# Editing a minibinder against MtrR

The target is the bacterial HTH-type transcriptional regulator MtrR.

Target sequence: MGRPRASAEIRRQQILAAAKRCFRRKGYAPTTMDEIAAEYGLSKGSIYWYYPSKKAVLTDLFQVWVEETLNRVITDIGDIPSARDKLIAMGEFFARSLHEDIELYMSTGT

Starting binder: SNKEKIMKAFKRIVYYALYIMFYYKLLRIVKAEMEEEDEDEEEEEEEEEAKKILKELAKKLKEAIEEFLELAR

In silico complex, binder last:
Amino acid sequence: MGRPRASAEIRRQQILAAAKRCFRRKGYAPTTMDEIAAEYGLSKGSIYWYYPSKKAVLTDLFQVWVEETLNRVITDIGDIPSARDKLIAMGEFFARSLHEDIELYMSTGT
Amino acid sequence: SNKEKIMKAFKRIVYYALYIMFYYKLLRIVKAEMEEEDEDEEEEEEEEEAKKILKELAKKLKEAIEEFLELAR
């Protein structure tokens, strides 16, 4: 009846995907841990084995977003030779990315 | 090599900038919740912790930018 320990990482990734869908649909504040569990297909109590709170889920979602965004920035602007031009390109990249990505996860509902 | 040090410093700039934006957004969420309901100690503690983390990140970002510009000169 036991599952491989490698599946815990896959489960975390799937929980994060479910949480992202919930947050996009109704925002962070009104979403509950029970709703995230239901979205993924976990029993109500099982989600707490992976995350102690909704804040912990959001924090891990954001850590994944940081890593993905860092990789995109390095891919897109890391080879620009000028230090000044790297910083300018970084500012332009962040202006575009923040409006598209972060607002989806961290809506205040206002 | 110097090129590796420059890239490492640039990555630190990006990293700290991303986390500043995260904690700034988190602070706005906590502040909005306080305005809609009565404040409590848990929400006040979260706000103070986020402000403390933001101050430390701003210091680290400044240091990373200074290092990057010095290396890239």

Every structure here is computed, and every gain, loss or tie is an estimate rather than a measurement.

## Round 1: Y19->F / L26->V

What follows from removing a hydroxyl and shortening a leucine in the binder's first helix? The variant is predicted to bind worse than the starting design, which remains the incumbent. Binder Y19 rests on target V66, while L26 only grazes target M106. The variant cannot be placed reliably, so contacts offer no explanation.

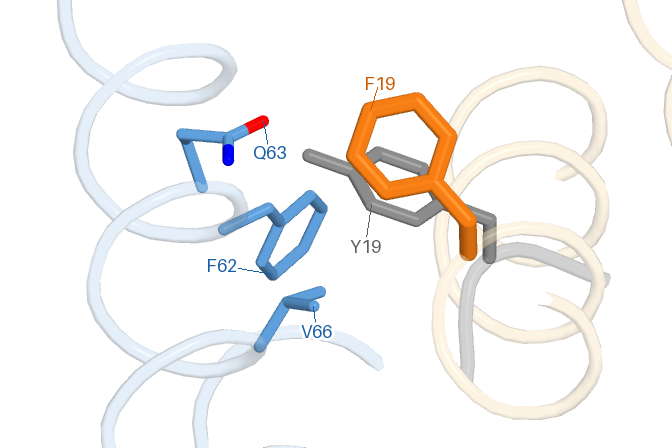
Y19->F near target F62, Q63 and V66, with the old side chain gray, the new one orange and target residues blue. In every panel, a dashed line is a polar contact in that particular model; only those that persist from model to model count as bonds in the text.

## Round 2: K8->S

Does swapping a long, charged side chain for a small polar one matter? The variant is predicted to bind about equally well, and the incumbent stays. Neither residue at this first-helix position keeps in touch with the target, which probably explains the tie.

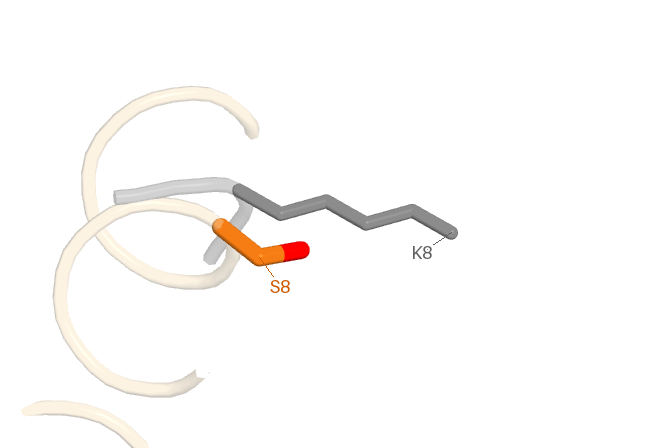
K8->S, with no target residue near enough to draw.

## Round 3: F10->M / I13->V / Y19->M

How does the first helix fare with two rings replaced and an isoleucine trimmed? This design is expected to be a weaker binder and is dropped. In the incumbent, F10 lies against target V73, I74, I77, K86 and M90, I13 meets target M90, and Y19 covers target V66. Less hydrophobic bulk may hurt, but the variant's placement is too uncertain to say.

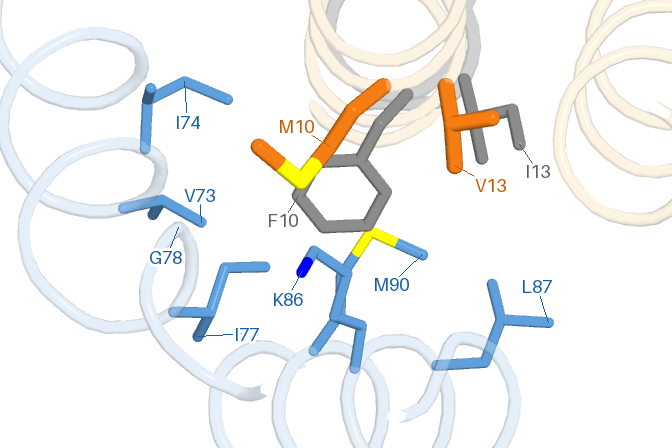
F10->M / I13->V near target V73, I74, I77, K86 and M90.

## Round 4: F22->M / L69->M

What does a methionine in each helix do? The pair is predicted to stabilize the complex greatly, and the variant becomes the incumbent. Binder F22 leans on target F62, whereas M22 also reaches target Q63 and V66. Binder position 69 only brushes target L87, before and after. Nearby in the first helix, L26 gains target T59, and I29 trades target M106 for Y105. A flexible chain at 22 may fit better than a rigid ring, though neither edit is tested alone.

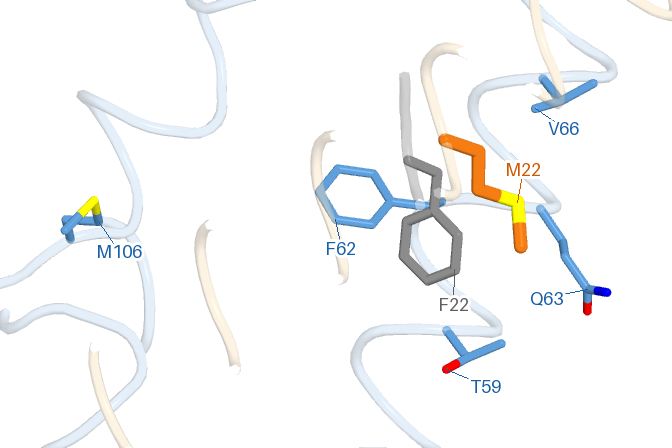
F22->M near target T59, F62, Q63 and V66.

## Round 5: M7->E / Y19->H / E46->H

What comes of adding an acid and two histidines? By the model, the variant is less likely to bind, so it is set aside. Binder M7 sits against target G78, but E7 only skims target G78 and K86. H19 keeps target V66 and adds a hydrogen bond to target Q63. In the second helix, H46 loses the salt bridge E46 makes with target K55. The losses may outweigh the new bond.

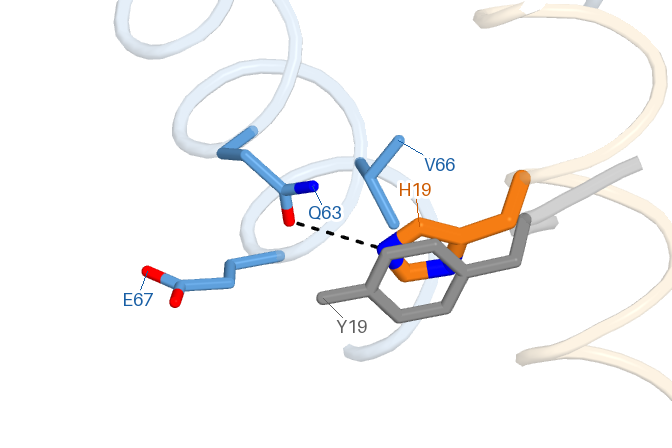
Y19->H near target Q63, V66 and E67.

## Round 6: M7->L / F68->A

And with leucine near the binder's start and alanine near its end? The design is predicted to bind far worse and is discarded. Binder F68, in the second helix, covers target A83, K86 and L87, which A68 no longer holds. L7 gives up target G78 and just grazes target I74. Losing the large ring is a plausible cause, but both edits shed contact.

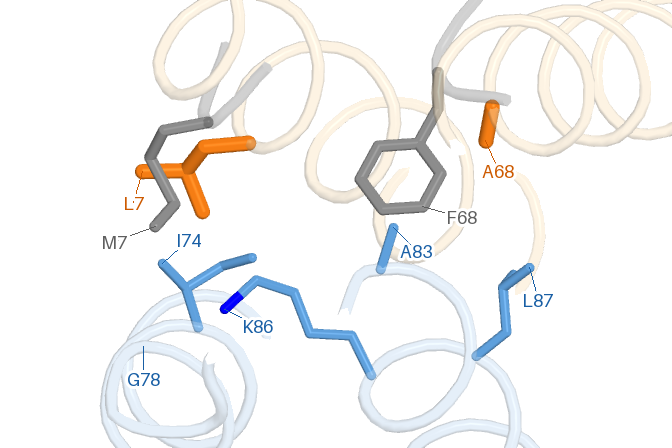
F68->A / M7->L near target I74, G78, A83, K86 and L87.

## Round 7: M22->K

How does lysine compare with methionine here? The edit is predicted to destabilize the complex, and M22 stays. Binder K22 keeps the packing against target F62, Q63 and V66, and both it and Y19 now hydrogen-bond to target Q63. These contacts do not explain the decline, though placing a charge beside nonpolar residues may carry a cost.

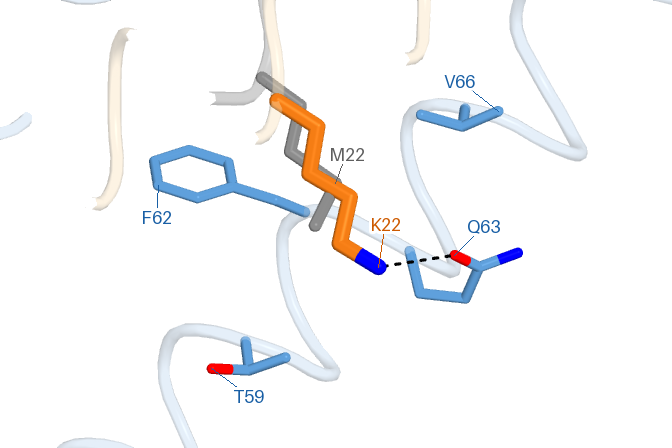
M22->K near target T59, F62, Q63 and V66.

## Round 8: M21->I

What about a branched side chain midway along the first helix? The variant is expected to be a stronger binder and takes over as the incumbent. Binder I21 meets the same target residues as M21: W65, F94, S97 and L98. Around it, binder L18 gains target F93 and I20 gains target F94, while K25 exchanges a salt bridge with target D101 for a hydrogen bond to the backbone of target E100. The stiffer isoleucine may seat the helix more snugly on this aromatic patch.

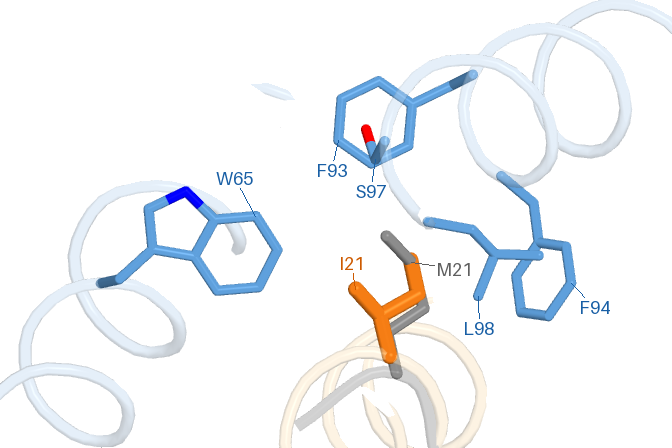
M21->I near target W65, F93, F94, S97 and L98.

## Round 9: Y24->H

What changes with a smaller, more polar ring? The design is predicted to bind worse, so Y24 is retained. Binder Y24 lies on target L98 and I102, whereas H24 finds no lasting partner, and binder I21 loses target W65. These aliphatic target residues probably suit the broader tyrosine ring.

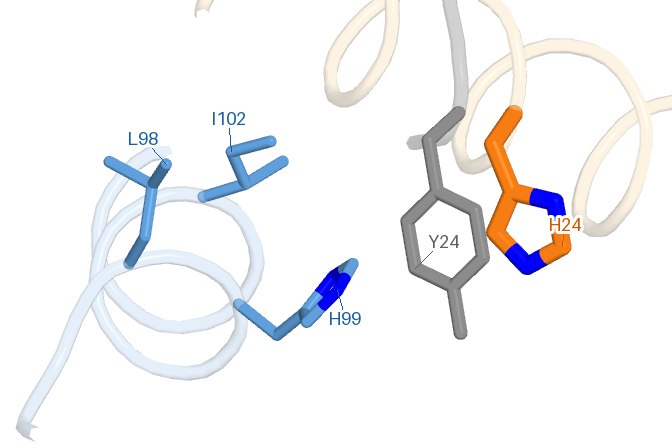
Y24->H near target L98, H99 and I102.

## Round 10: M7->D

How does aspartate fare early in the first helix? The model makes this variant less likely to bind, and the incumbent holds. Binder D7 forms a salt bridge with target K86 in place of M7's packing on target G78. Farther along, binder Y24 and R28 lose target I102. An exposed ion pair competes with water and may not repay the lost packing.

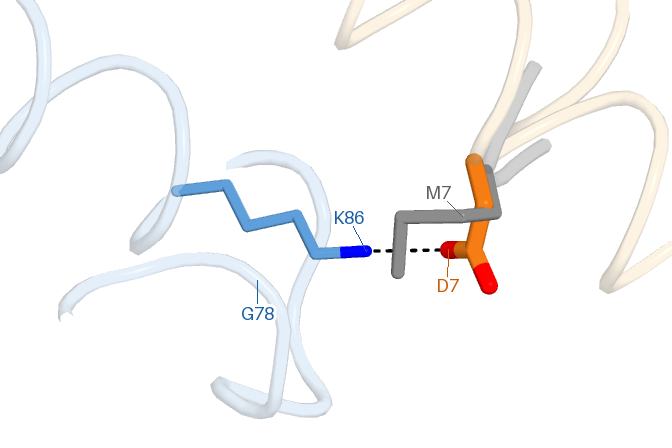
M7->D near target G78 and K86.

## Round 11: K25->L

What happens when this lysine becomes purely hydrophobic? The edit is predicted to destabilize the complex and is not kept. Both side chains touch target F62 and I102, but only binder K25 hydrogen-bonds to the backbone of target S97 and E100. Lysine seems to do two jobs, packing with its stem and bonding with its tip, and leucine can do only the first.

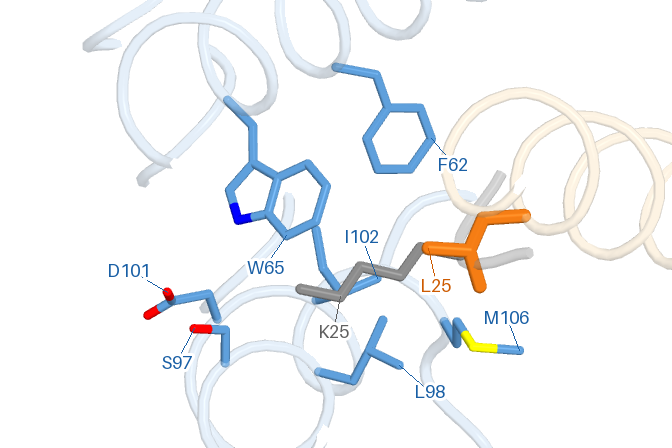
K25->L near target F62, S97, L98 and I102.

## Round 12: F10->L / I21->G

What is the effect of shrinking two hydrophobic residues? The result is expected to be a much weaker binder and is dropped. Binder G21 has no side chain to replace I21 against target W65, F94, S97 and L98, and glycine also tends to loosen helices. L10 keeps target K86 but trades target I77 for M90. The emptied patch is the likelier cause, although the edits are not separated.

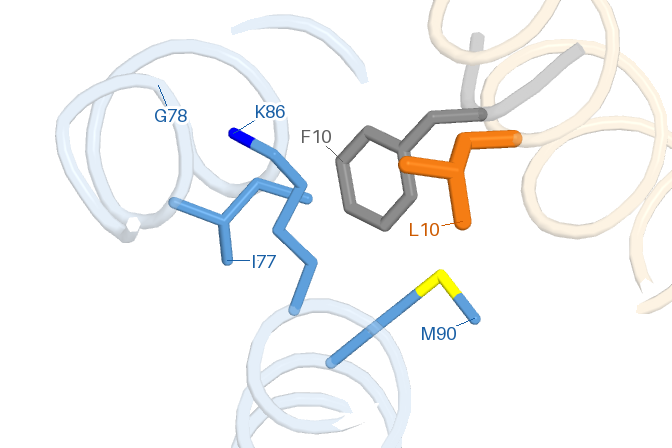
F10->L near target I77, G78, K86 and M90.

## Round 13: K25->L / K55->A / F68->Q

How does L25 do alongside two second-helix edits? This combination is predicted to bind much worse, leaving the incumbent in place. Binder L25 adds target M106 but again lacks the backbone hydrogen bonds. Q68 keeps target A83 and L87 while losing target K86. Binder position 55 has no regular partner either way. The fall is steeper than for K25->L alone, suggesting a further cost from the other edits.

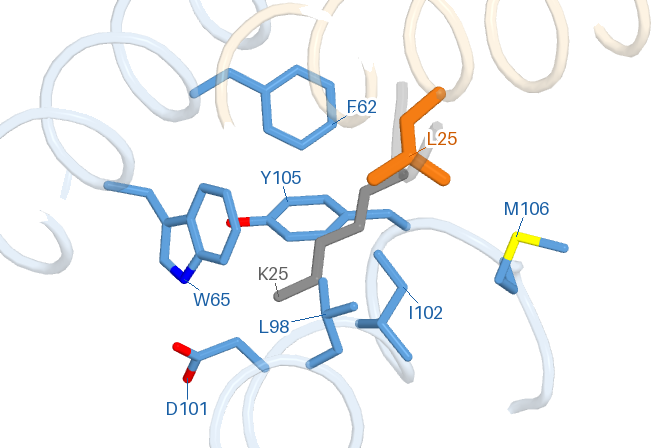
K25->L near target F62, I102 and M106.

## Round 14: F10->E / Y19->F

What if one ring becomes an acid and another loses its hydroxyl? The variant is less likely to bind, by the model, and is not carried forward. Binder E10 forms a salt bridge with target K86 and touches target M90, but leaves target I77. F19 covers target V66 as Y19 does. As with D7, pairing with the target's lysine may be a poor exchange for nonpolar contact.

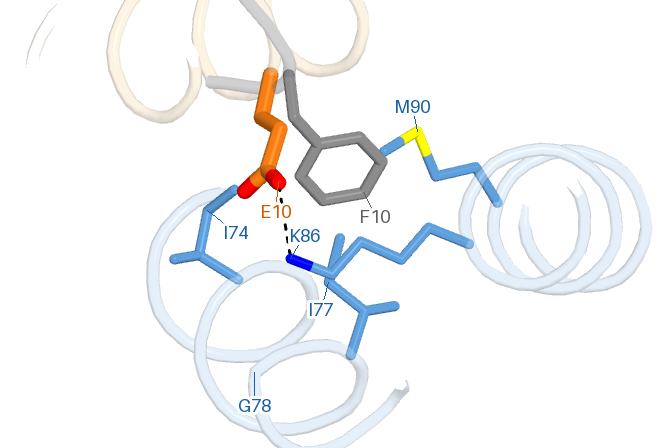
F10->E near target I77, K86 and M90.

## Round 15: M22->F / M69->L

What does restoring these two starting residues do now that I21 is present? The reversal is predicted to destabilize the complex severely, so both methionines stay. Binder F22 touches target T59 and F62 but gives up target Q63 and V66, and L69 only skims target L87, where M69 now packs. The binder also shifts position. This agrees with round 4, again without separating the edits.

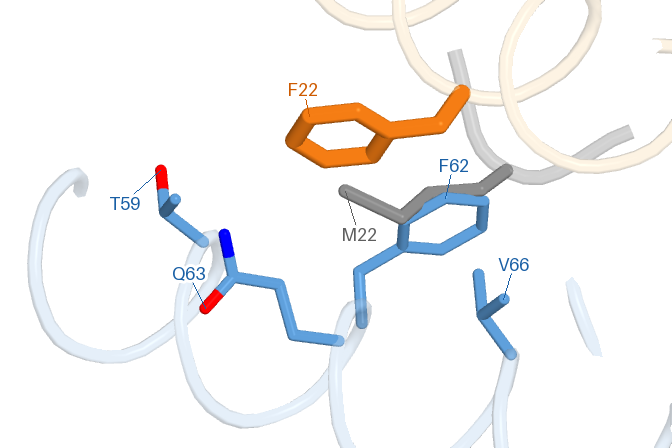
M22->F near target T59, F62, Q63 and V66.

## Round 16: K25->P / R28->K / E47->K

What follows from a proline and two new lysines? The design is expected to be a far weaker binder and is discarded. Binder P25 meets target M106 in place of K25's packing and backbone bonds, and K28 loses R28's contact with target I102. Binder position 47 holds no target residue before or after. Proline disrupts helical hydrogen bonding, which may explain why the binder settles differently.

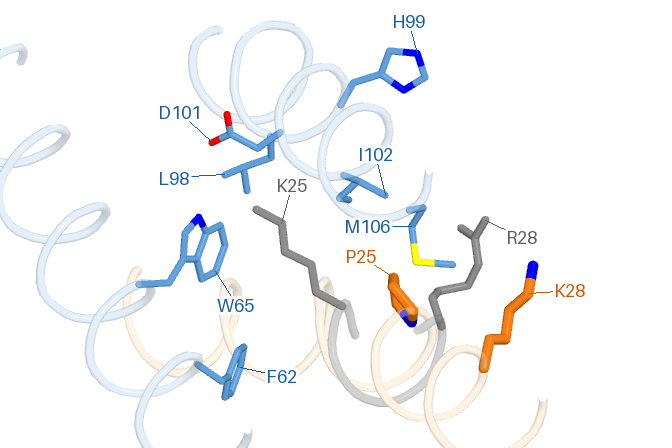
K25->P / R28->K near target F62, L98, I102 and M106.

## Round 17: F10->I / L26->F

What if one position loses a ring and another gains one? The variant is predicted to bind far worse, and the incumbent stands. Binder I10 keeps target I77 and K86, while F26 adds target K55 to L26's partners, target L58, T59 and F62. Yet binder L18 and I20 lose target F93 and F94, respectively. The altered shapes may unseat the helix, but the local contacts do not account for so large a decline.

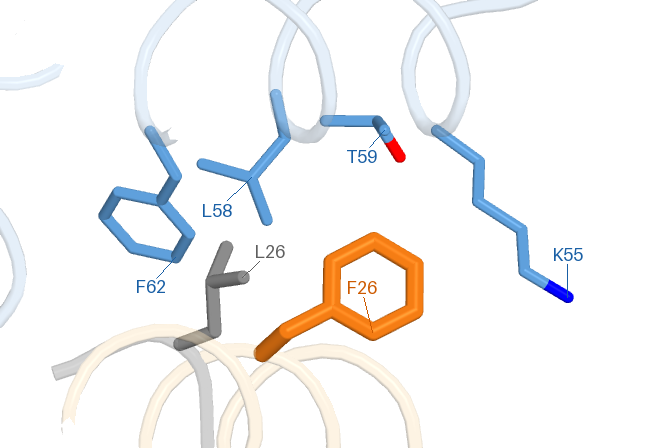
L26->F near target K55, L58, T59 and F62.

## Round 18: M22->K / V30->T / R73->Q

How does K22 fare with two other polar edits? Together they are predicted to stabilize the complex, making this the incumbent. Binder K22 preserves M22's packing, and it and Y19 hydrogen-bond to target Q63. T30 keeps V30's contact with target Y28 and adds target K55, where a hydroxyl may suit the polar surroundings. The binder's terminal residue 73 stays clear of the target. K22 alone is unfavorable in round 7, so the gain may come from its companions or from having I21 present.

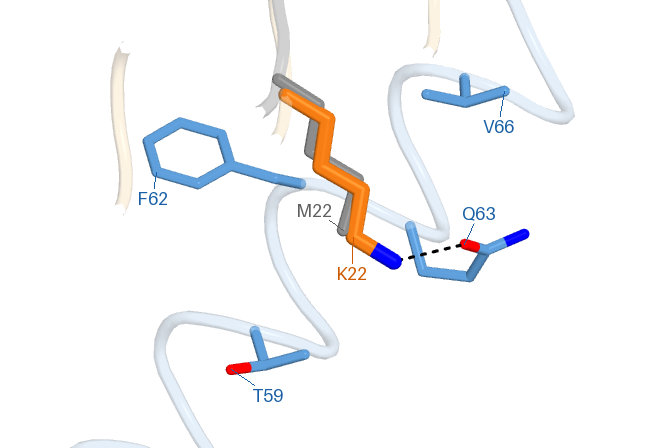
M22->K near target T59, F62, Q63 and V66.

## Round 19: E45->A / K62->S / F68->Q

What comes of removing two charges and a ring from the second helix? By the model, the variant is far less likely to bind, and it is dropped. Binder E45 and K62 have no lasting target partners, whereas F68 covers target A83, K86 and L87. The ring's loss is the natural suspect, but the variant has no dependable placement to confirm it.

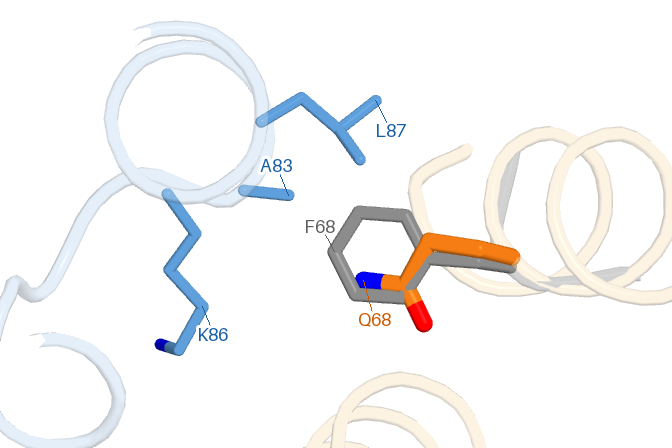
F68->Q near target A83, K86 and L87, with the variant laid onto the earlier design's pose.

## The resulting design

The best design comes from round 18 and differs from the start by M21->I / F22->K / V30->T / L69->M / R73->Q. It is predicted to bind far better, with a confidently modelled interface.

Final binder: SNKEKIMKAFKRIVYYALYIIKYYKLLRITKAEMEEEDEDEEEEEEEEEAKKILKELAKKLKEAIEEFMELAQ

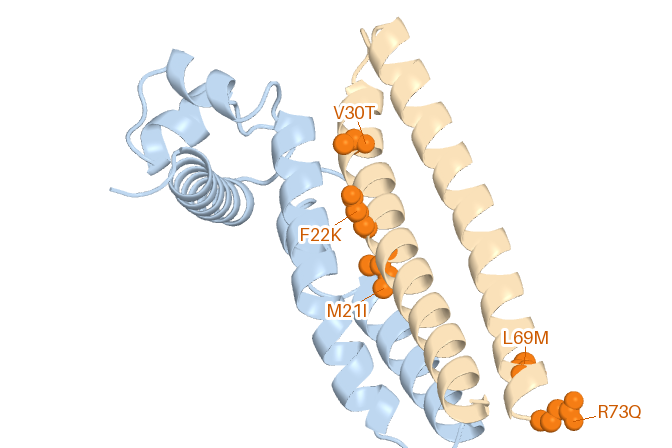
The whole final complex, with the target pale blue, the binder pale orange and side chains that differ from the start as orange spheres.

## What MtrR wants from a binder

The predictions favor a long first helix with hydrophobic residues along the target's nonpolar surface. Binder V14 and L18 lie around target L70, I21 meets target W65, F94 and L98, and L26 and I29 cover target L58 and F62. Single edits support isoleucine over methionine at binder position 21, tyrosine over histidine at 24, and lysine over leucine at 25, where it can bond to the target's backbone.

Binder position 22 appears to suit a long, flexible chain reaching target F62, Q63 and V66: methionine, or lysine in the final combination. Binder M7, F10 and F68 cover the region from target I77 to L87. Every variant replacing F10 or F68 is predicted to bind worse, though always alongside other edits. Salt bridges from binder E33 and E46 to target K54 and K55 complete the modelled interface.

The predictions discourage trading nonpolar packing for a salt bridge with target K86, and putting glycine or proline in the contacting helix. An added hydrogen bond or contact does not by itself make predicted binding stronger.